Q: The target is ribonuclease VapC from Nocardioides, or possibly one domain of it.

Target sequence: MYTAYVDSSLLVKVMLEEVESAAVREWVSGNIVLVSSRLLEAEMRRVAARSGIPQADASEALSYVNLVDVPPSAYFGAGIHPDPDLRTLDALHVTVATMIGVDAIATYDVKMAATANAVGLAVITPS

Starting nanobody, numbered sequentially along the chain: EVQLVESGGGVVQPGGSLRLSCVASRISLSSHNMAWYRQTPGNQRDWLATIVSDGETLYADSVKGRFTVSRDNAKNTVYLQMNSLRPEDTALYYCRDYDDKYWGQGTLVTVSS

Predicted structure:
Amino acid sequence: MYTAYVDSSLLVKVMLEEVESAAVREWVSGNIVLVSSRLLEAEMRRVAARSGIPQADASEALSYVNLVDVPPSAYFGAGIHPDPDLRTLDALHVTVATMIGVDAIATYDVKMAATANAVGLAVITPS
Amino acid sequence: EVQLVESGGGVVQPGGSLRLSCVASRISLSSHNMAWYRQTPGNQRDWLATIVSDGETLYADSVKGRFTVSRDNAKNTVYLQMNSLRPEDTALYYCRDYDDKYWGQGTLVTVSS
């Protein structure tokens, strides 16, 4: 089974109407196992609130993804991440992704993609 | 040559318990991240749990509090203790060695009355 860690830059396309949204909706319905941290839930619900989107739509998008609570050790791992320019939330996402043991990071964020490549993870950008 | 072999699957009533084992040959698991996955009869594929090389554990929301992953390095074995089993837990259960990308053959768990 192929496992991808998804971030908000990707999953928001499910509840928005952007050029990539059709590709993302098809992709999340496919055979890839989708995982993320509970940070993603907060991020998705904040986007829905800011954009006037019903919380039910955020819940539906999140239903594609296996969520995990961020473990205490991930905060230490994110804090000591060797890239000094990596933002804290991105460092937490990458740290949890490596702890889960994923094959890829699925993202539209260029910094996250570069970070994934630096640690030997494949990058998925549906289009 | 490297093999991961799951065992301990079977038929159990709702509310029951099973312990799955994953035994490795020709590699040592003591420094590896190991995970459990399942595939249901409807072809839904789930990540369930990971045990990190340092012993830390992560669980998907769907099994947290009911399932426990553990390892015994002396036996080169990873376990999944499954409690409070439900019919929706019926699936083929796989272990994975993430670091070397090996999969087991799977063990079938059926939860029915």

All structures and outcomes here are computed predictions, with nothing measured experimentally.

The first trial is L58V. The binder's Leu58, in CDR2, rests against the target's Val68, Pro71 and Met99. How does valine do?

A: It ranks lower than the starting design, which remains the reference. Val58 still meets Pro71 and Met99 but loses Val68. Being a carbon shorter, it probably cannot span this hydrophobic patch.

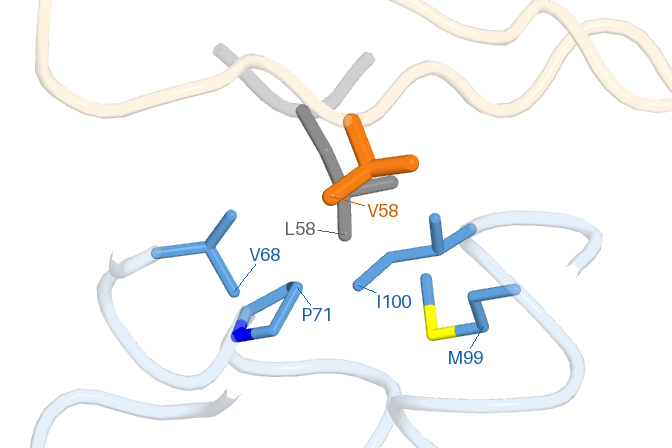
L58V beside the target's Val68, Pro71, Met99 and Ile100, with the old side chain gray, the new one orange and target residues blue. Throughout, dashed lines are the polar contacts of just the one model drawn; the discussion ignores those that don't recur across predictions.

Q: In CDR3, the binder's Arg96 forms a salt bridge with the target's Asp103. What happens with R96Y?

A: The variant ranks far worse, and no reliable binding arrangement emerges. Tyrosine has no positive charge to offer the aspartate, so losing the salt bridge is a plausible cause.

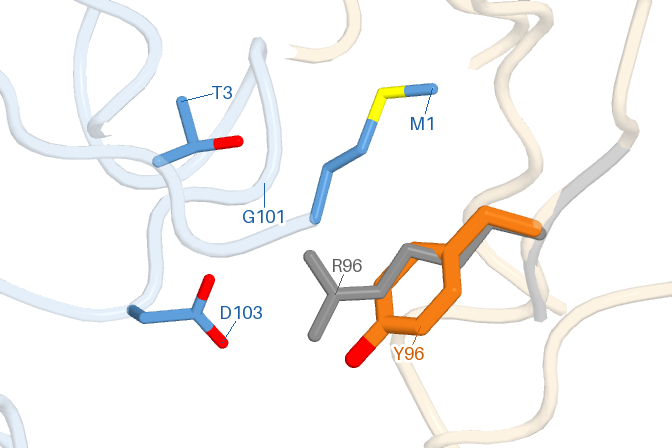
R96Y laid onto the earlier design's pose, near the target's Met1, Thr3, Gly101 and Asp103.

Q: Glu56, in the binder's CDR2, hydrogen-bonds to the target's Ser73 and touches Met99. What about E56Y?

A: That ranks lower. Tyr56 lies against the target's Pro71 and Pro72 instead, and the binder's Asp54 takes over the bond to Ser73. Several binder-to-target contacts disappear: Tyr37 with Val33, Leu58 with Met99, and the backbone bond of Asp61 with Leu67. The binder's Lys64 also approaches the like-charged target Arg38. The ring seems to gain its contacts by unsettling the wider fit.

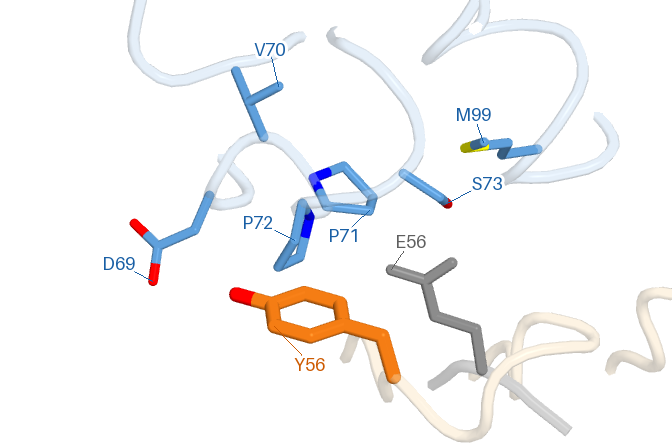
E56Y with the target's Pro71, Pro72, Ser73 and Met99 among the residues drawn.

Q: The binder's Tyr59, also in CDR2, only grazes the target's Leu67 and Val68. Does Y59D matter?

A: The ranking is essentially unchanged, and the reference stays. Asp59 skims the same residues, which suggests that the aromatic ring contributes little directly.

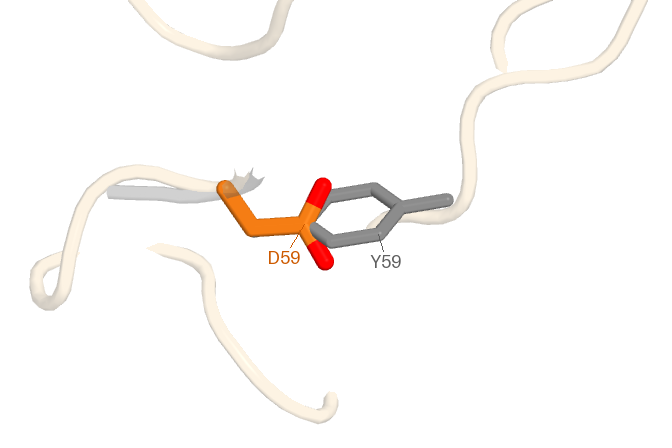
Y59D, with no target residue close enough to be drawn.

Q: L58N replaces the binder leucine that meets the target's Val68, Pro71 and Met99. How does it compare?

A: It ranks far lower, and the prediction cannot place the binder with confidence. Asparagine is close to leucine in size, but its amide is costly to bury without hydrogen-bond partners, which these nonpolar side chains are unlikely to supply.

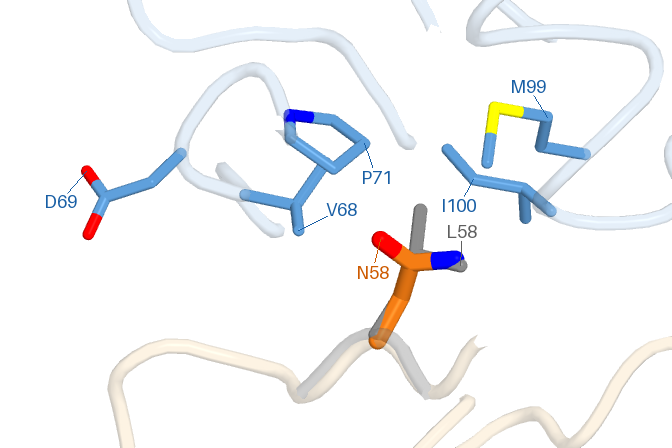
L58N laid onto the earlier design's pose, near the target's Val68, Pro71, Met99 and Ile100.

Q: Thr50, in the binder's CDR2, touches the target's Ile100 and hydrogen-bonds to its backbone. What does T50I do?

A: The design ranks much worse, with no dependable pose. Isoleucine keeps threonine's branched shape but trades the hydroxyl for a larger hydrocarbon group. It probably forfeits the hydrogen bond and may crowd the site too.

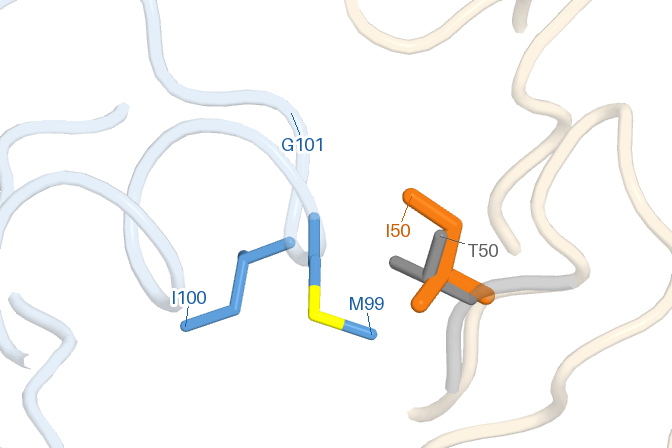
T50I laid onto the earlier design's pose, beside the target's Met99, Ile100 and Gly101.

Q: And T50L, at that same contact with the target's Ile100?

A: This also ranks far lower and leaves the binder's placement uncertain. Moving the branch outward does not help, which points to the missing hydroxyl or the added bulk that both mutations share.

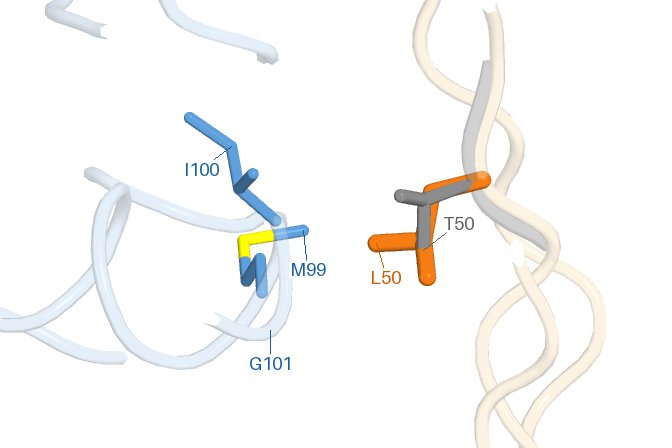
T50L laid onto the earlier design's pose, beside the target's Met99, Ile100 and Gly101.

Q: L58W puts tryptophan where the binder's leucine contacts the target's Val68, Pro71 and Met99. What is the result?

A: A far worse ranking, with no trustworthy arrangement of the complex. Tryptophan is hydrophobic, but its rigid double ring is probably too large for the space that leucine fills.

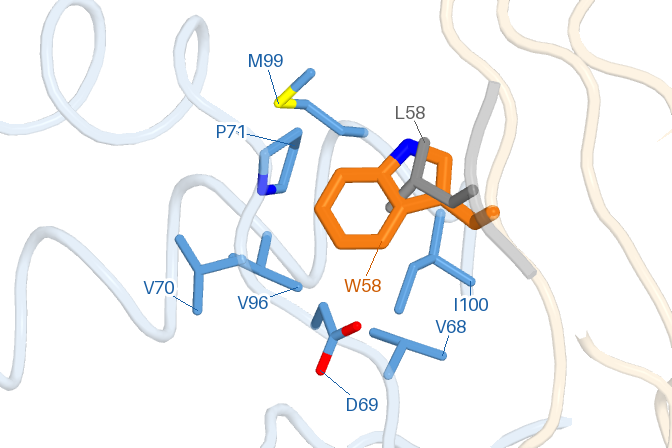
L58W among target residues including Val68, Pro71, Val96, Met99 and Ile100.

Q: Y59I changes the binder tyrosine that brushes the target's Leu67 and Val68. Where does it land?

A: It ranks far higher and becomes the reference. Ile59 itself makes only a glancing contact with Val68. The gains are elsewhere, as the binder's framework residues Trp47 and Ser62 form hydrogen bonds with the target's Asn66. Since aspartate made no difference, simply removing the ring is not enough. Isoleucine favors extended backbone shapes and may help seat this part of the binder, though that is an inference.

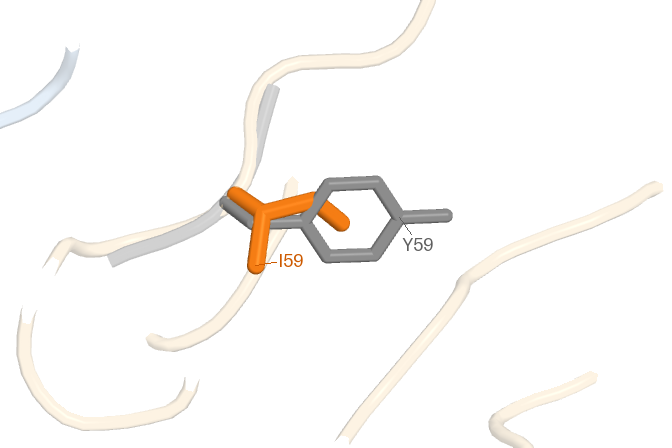
Y59I, with no target residue near enough to appear.

Q: With Ile59 in place, the next mutation is E56H. The binder's glutamate bonds to the target's Ser73 and touches Met99. How does histidine fare?

A: It ranks below the reference. His56 touches Ser73 without hydrogen-bonding to it and loses Met99, while the bonds from the binder's Trp47 and Ser62 to the target's Asn66 vanish. Like tyrosine, histidine seems a poor substitute for a flexible carboxylate that can accept a bond from the serine.

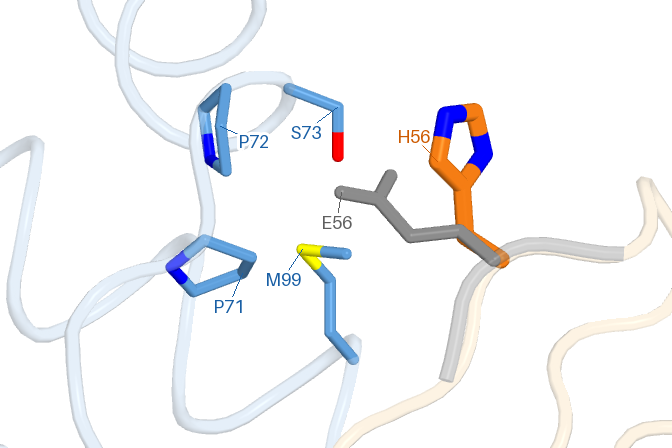
E56H near the target's Pro71, Pro72, Ser73 and Met99.

Q: R96M swaps out the binder arginine paired with the target's Asp103. What follows?

A: The ranking is much lower, and no convincing pose is found. Methionine is long and flexible like arginine but uncharged, so a similar shape is apparently insufficient.

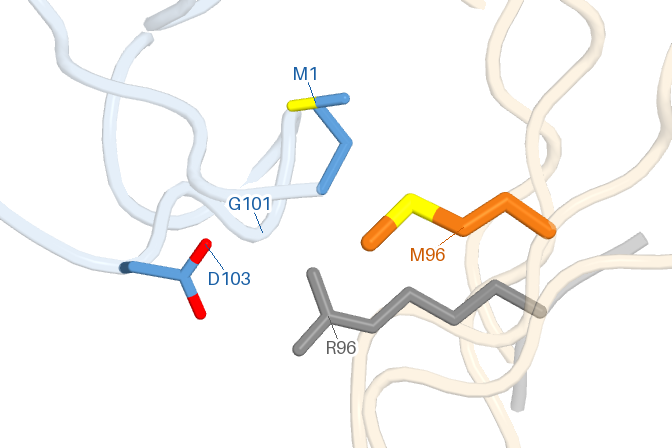
R96M with the target's Met1, Gly101 and Asp103.

Q: Ser28, in the binder's CDR1, has no consistent contact with the target. What about S28T?

A: It ranks level with the reference and is not kept. Thr28 has no lasting contact either, so the extra methyl group presumably has nothing on the target to act on.

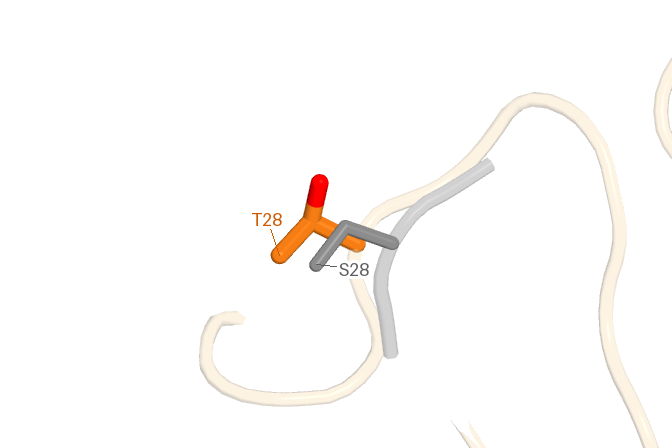
S28T, with no target residue close enough to show.

Q: How does L58M do at the binder position facing the target's Val68, Pro71 and Met99?

A: It ranks far worse. Met58 keeps those contacts and even reaches the target's Ile100. Meanwhile the binder's Glu56 loses the target's Met99, and Ser62 loses a backbone hydrogen bond with the target's Asn66. These changes hardly explain so large a drop, though an unbranched, flexible chain may fit less snugly than leucine.

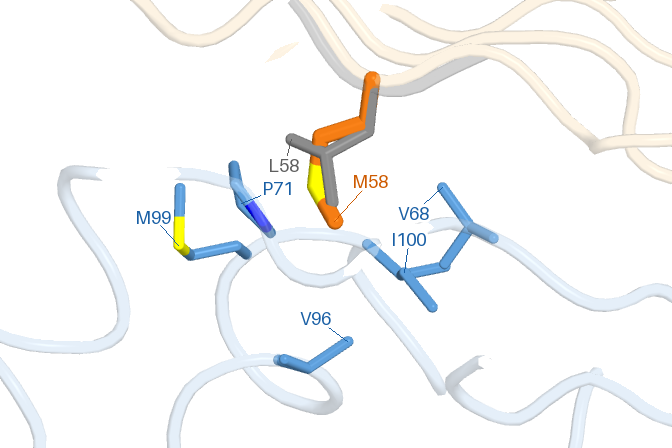
L58M against the target's Val68, Pro71, Val96, Met99 and Ile100.

Q: R96N puts an amide in place of the binder's salt bridge to the target's Asp103. How does that rank?

A: Far lower, and the binder's position cannot be settled. Asparagine can donate hydrogen bonds, but it is neutral and much shorter, so it probably cannot replace the charged pairing.

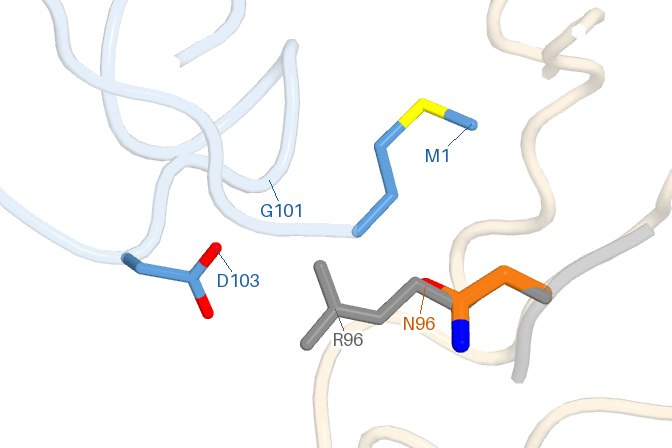
R96N near the target's Met1, Gly101 and Asp103.

Q: In the current reference, the binder's Val52, in CDR2, has only a faint contact with the target's Met99. What does V52L bring?

A: It ranks higher and is carried forward with Y59I. Leu52 sits properly against Met99, its extra length probably closing a gap between nonpolar side chains. The binder's Arg45 and Asp61 also gain contact with the target's Asn31 and Arg38, respectively. There are costs: the binder's Glu56 loses Met99, and Trp47 and Ser62 lose their backbone bonds with the target's Asn66.

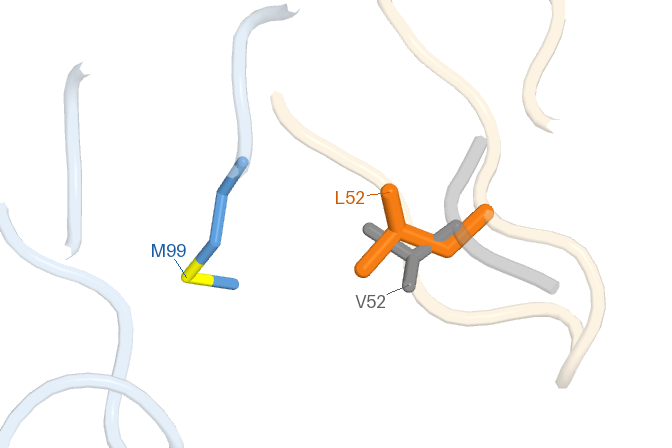
V52L beside the target's Met99.

Q: On that reference, R96Q replaces the binder arginine that pairs with the target's Asp103. What is the outcome?

A: It ranks much worse, without a credible pose. Glutamine reaches further than asparagine but is still neutral. Aromatic, nonpolar and polar replacements all lose heavily here, making the positive charge the likeliest common requirement.

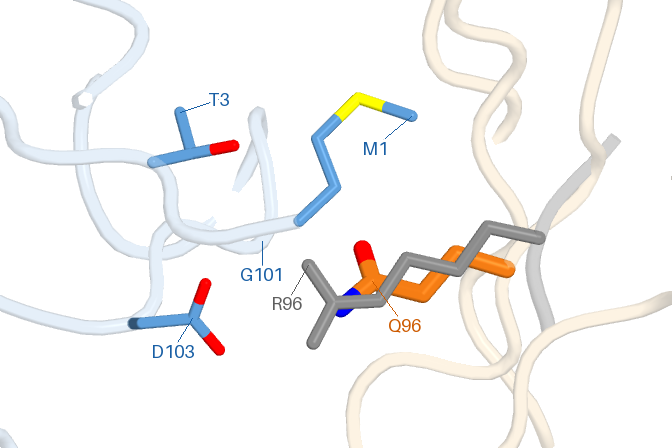
R96Q with the target's Met1, Thr3, Gly101 and Asp103.

Q: The binder's Tyr98, in CDR3, lies against the target's Gly101 and Val102 and hydrogen-bonds to the Val102 backbone. What about Y98N?

A: This ranks better, so Asn98 joins Ile59 and Leu52 in the reference. It keeps the Gly101 contact, gives up Val102 and bonds to the backbone of the target's Ile100 instead. The binder's Arg96 also gains a hydrogen bond to the target's Gly101 backbone. The smaller amide may let CDR3 settle against the exposed backbone of this turn.

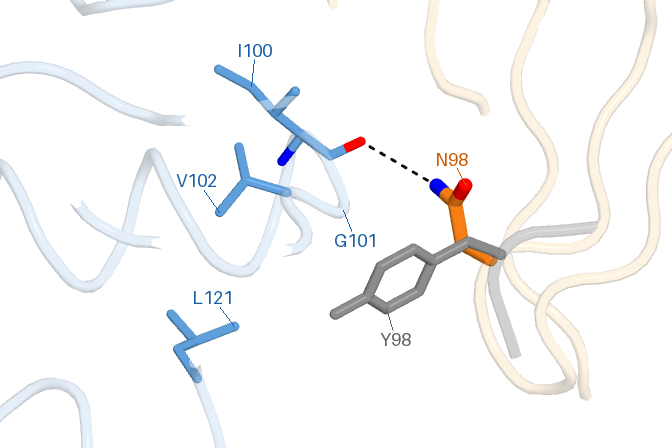
Y98N near the target's Ile100, Gly101, Val102 and Leu121.

Q: T50L is now tried on this reference, where the binder's threonine still touches the target's Ile100 and bonds to its backbone. How does it compare?

A: It ranks far lower, as before. This time there is a pose to inspect, and Leu50 touches Ile100 without the hydrogen bond. The binder's Leu52 and Leu58 both lose the target's Met99, and Arg96 loses its bond to the target's Gly101. The larger side chain may be holding its neighbors away from the surface.

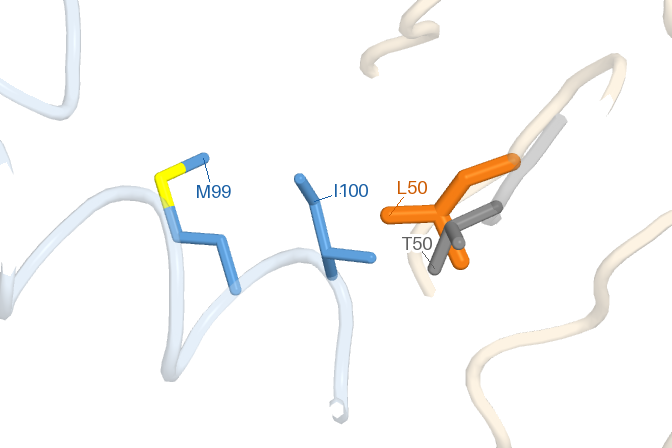
T50L beside the target's Met99 and Ile100.

Q: L58Y places tyrosine where the binder's leucine meets the target's Val68, Pro71 and Met99. What happens?

A: The design ranks far worse, and the reference stands. Tyr58 keeps Pro71 and Met99 but misses Val68. The binder's Leu52 also loses Met99, and Asn98 loses its contact with the target's Gly101. As with tryptophan, a bulky ring seems to suit this site poorly.

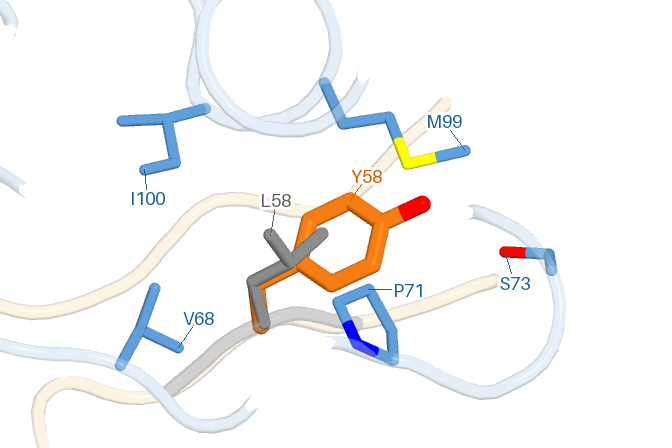
L58Y among the target's Val68, Pro71, Ser73, Met99 and Ile100.

Q: Which design is best overall?

A: The one carrying V52L+Y59I+Y98N. It ranks far higher than the start, and its interface is predicted with confidence.

Final sequence: EVQLVESGGGVVQPGGSLRLSCVASRISLSSHNMAWYRQTPGNQRDWLATILSDGETLIADSVKGRFTVSRDNAKNTVYLQMNSLRPEDTALYYCRDNDDKYWGQGTLVTVSS

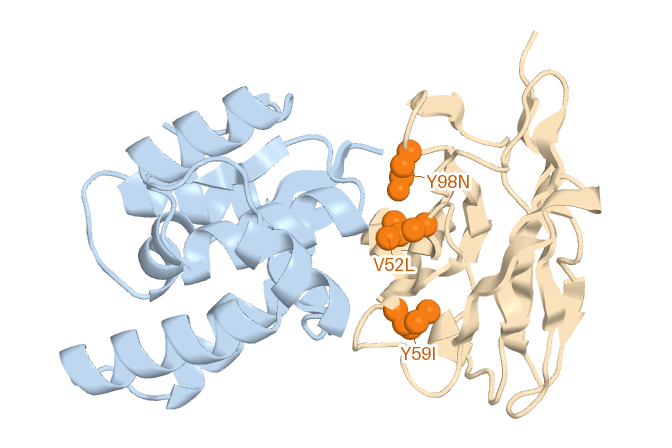
The whole final complex, with the target pale blue, the binder pale orange and the side chains that differ from the start as orange spheres.

Q: What does this target want from a binder?

A: The predictions favor closely fitted aliphatic side chains on the target's Val68, Pro71 and Met99 patch. Leucine at binder position 58 outranks every shorter, polar, unbranched or aromatic replacement tried, and leucine at 52 reaches Met99 better than valine. Isoleucine is favored at 59, apparently for indirect reasons.

Around the target's Ile100 and Gly101, they favor small polar side chains that can bond to the backbone, namely the binder's Thr50 and Asn98. The binder's Arg96 supplies a positive charge for the target's Asp103, joined in the final model by the binder's Lys101. Glutamate at binder position 56 suits the target's Ser73.

The framework also carries much of the modelled interface, although those positions are untested. The binder's Tyr37, Arg45, Tyr94 and Trp103 surround the target's Met1, and Trp47 covers the target's Val35, Val68 and Ile100. The binder's Asp61 and Lys64 form salt bridges with the target's Arg38 and Asp69, respectively.

On the binder, the predictions argue against neutral residues at 96, larger nonpolar ones at 50, and rings at 56 or 58. An added contact is no guarantee of a better design, especially when its neighbors lose theirs.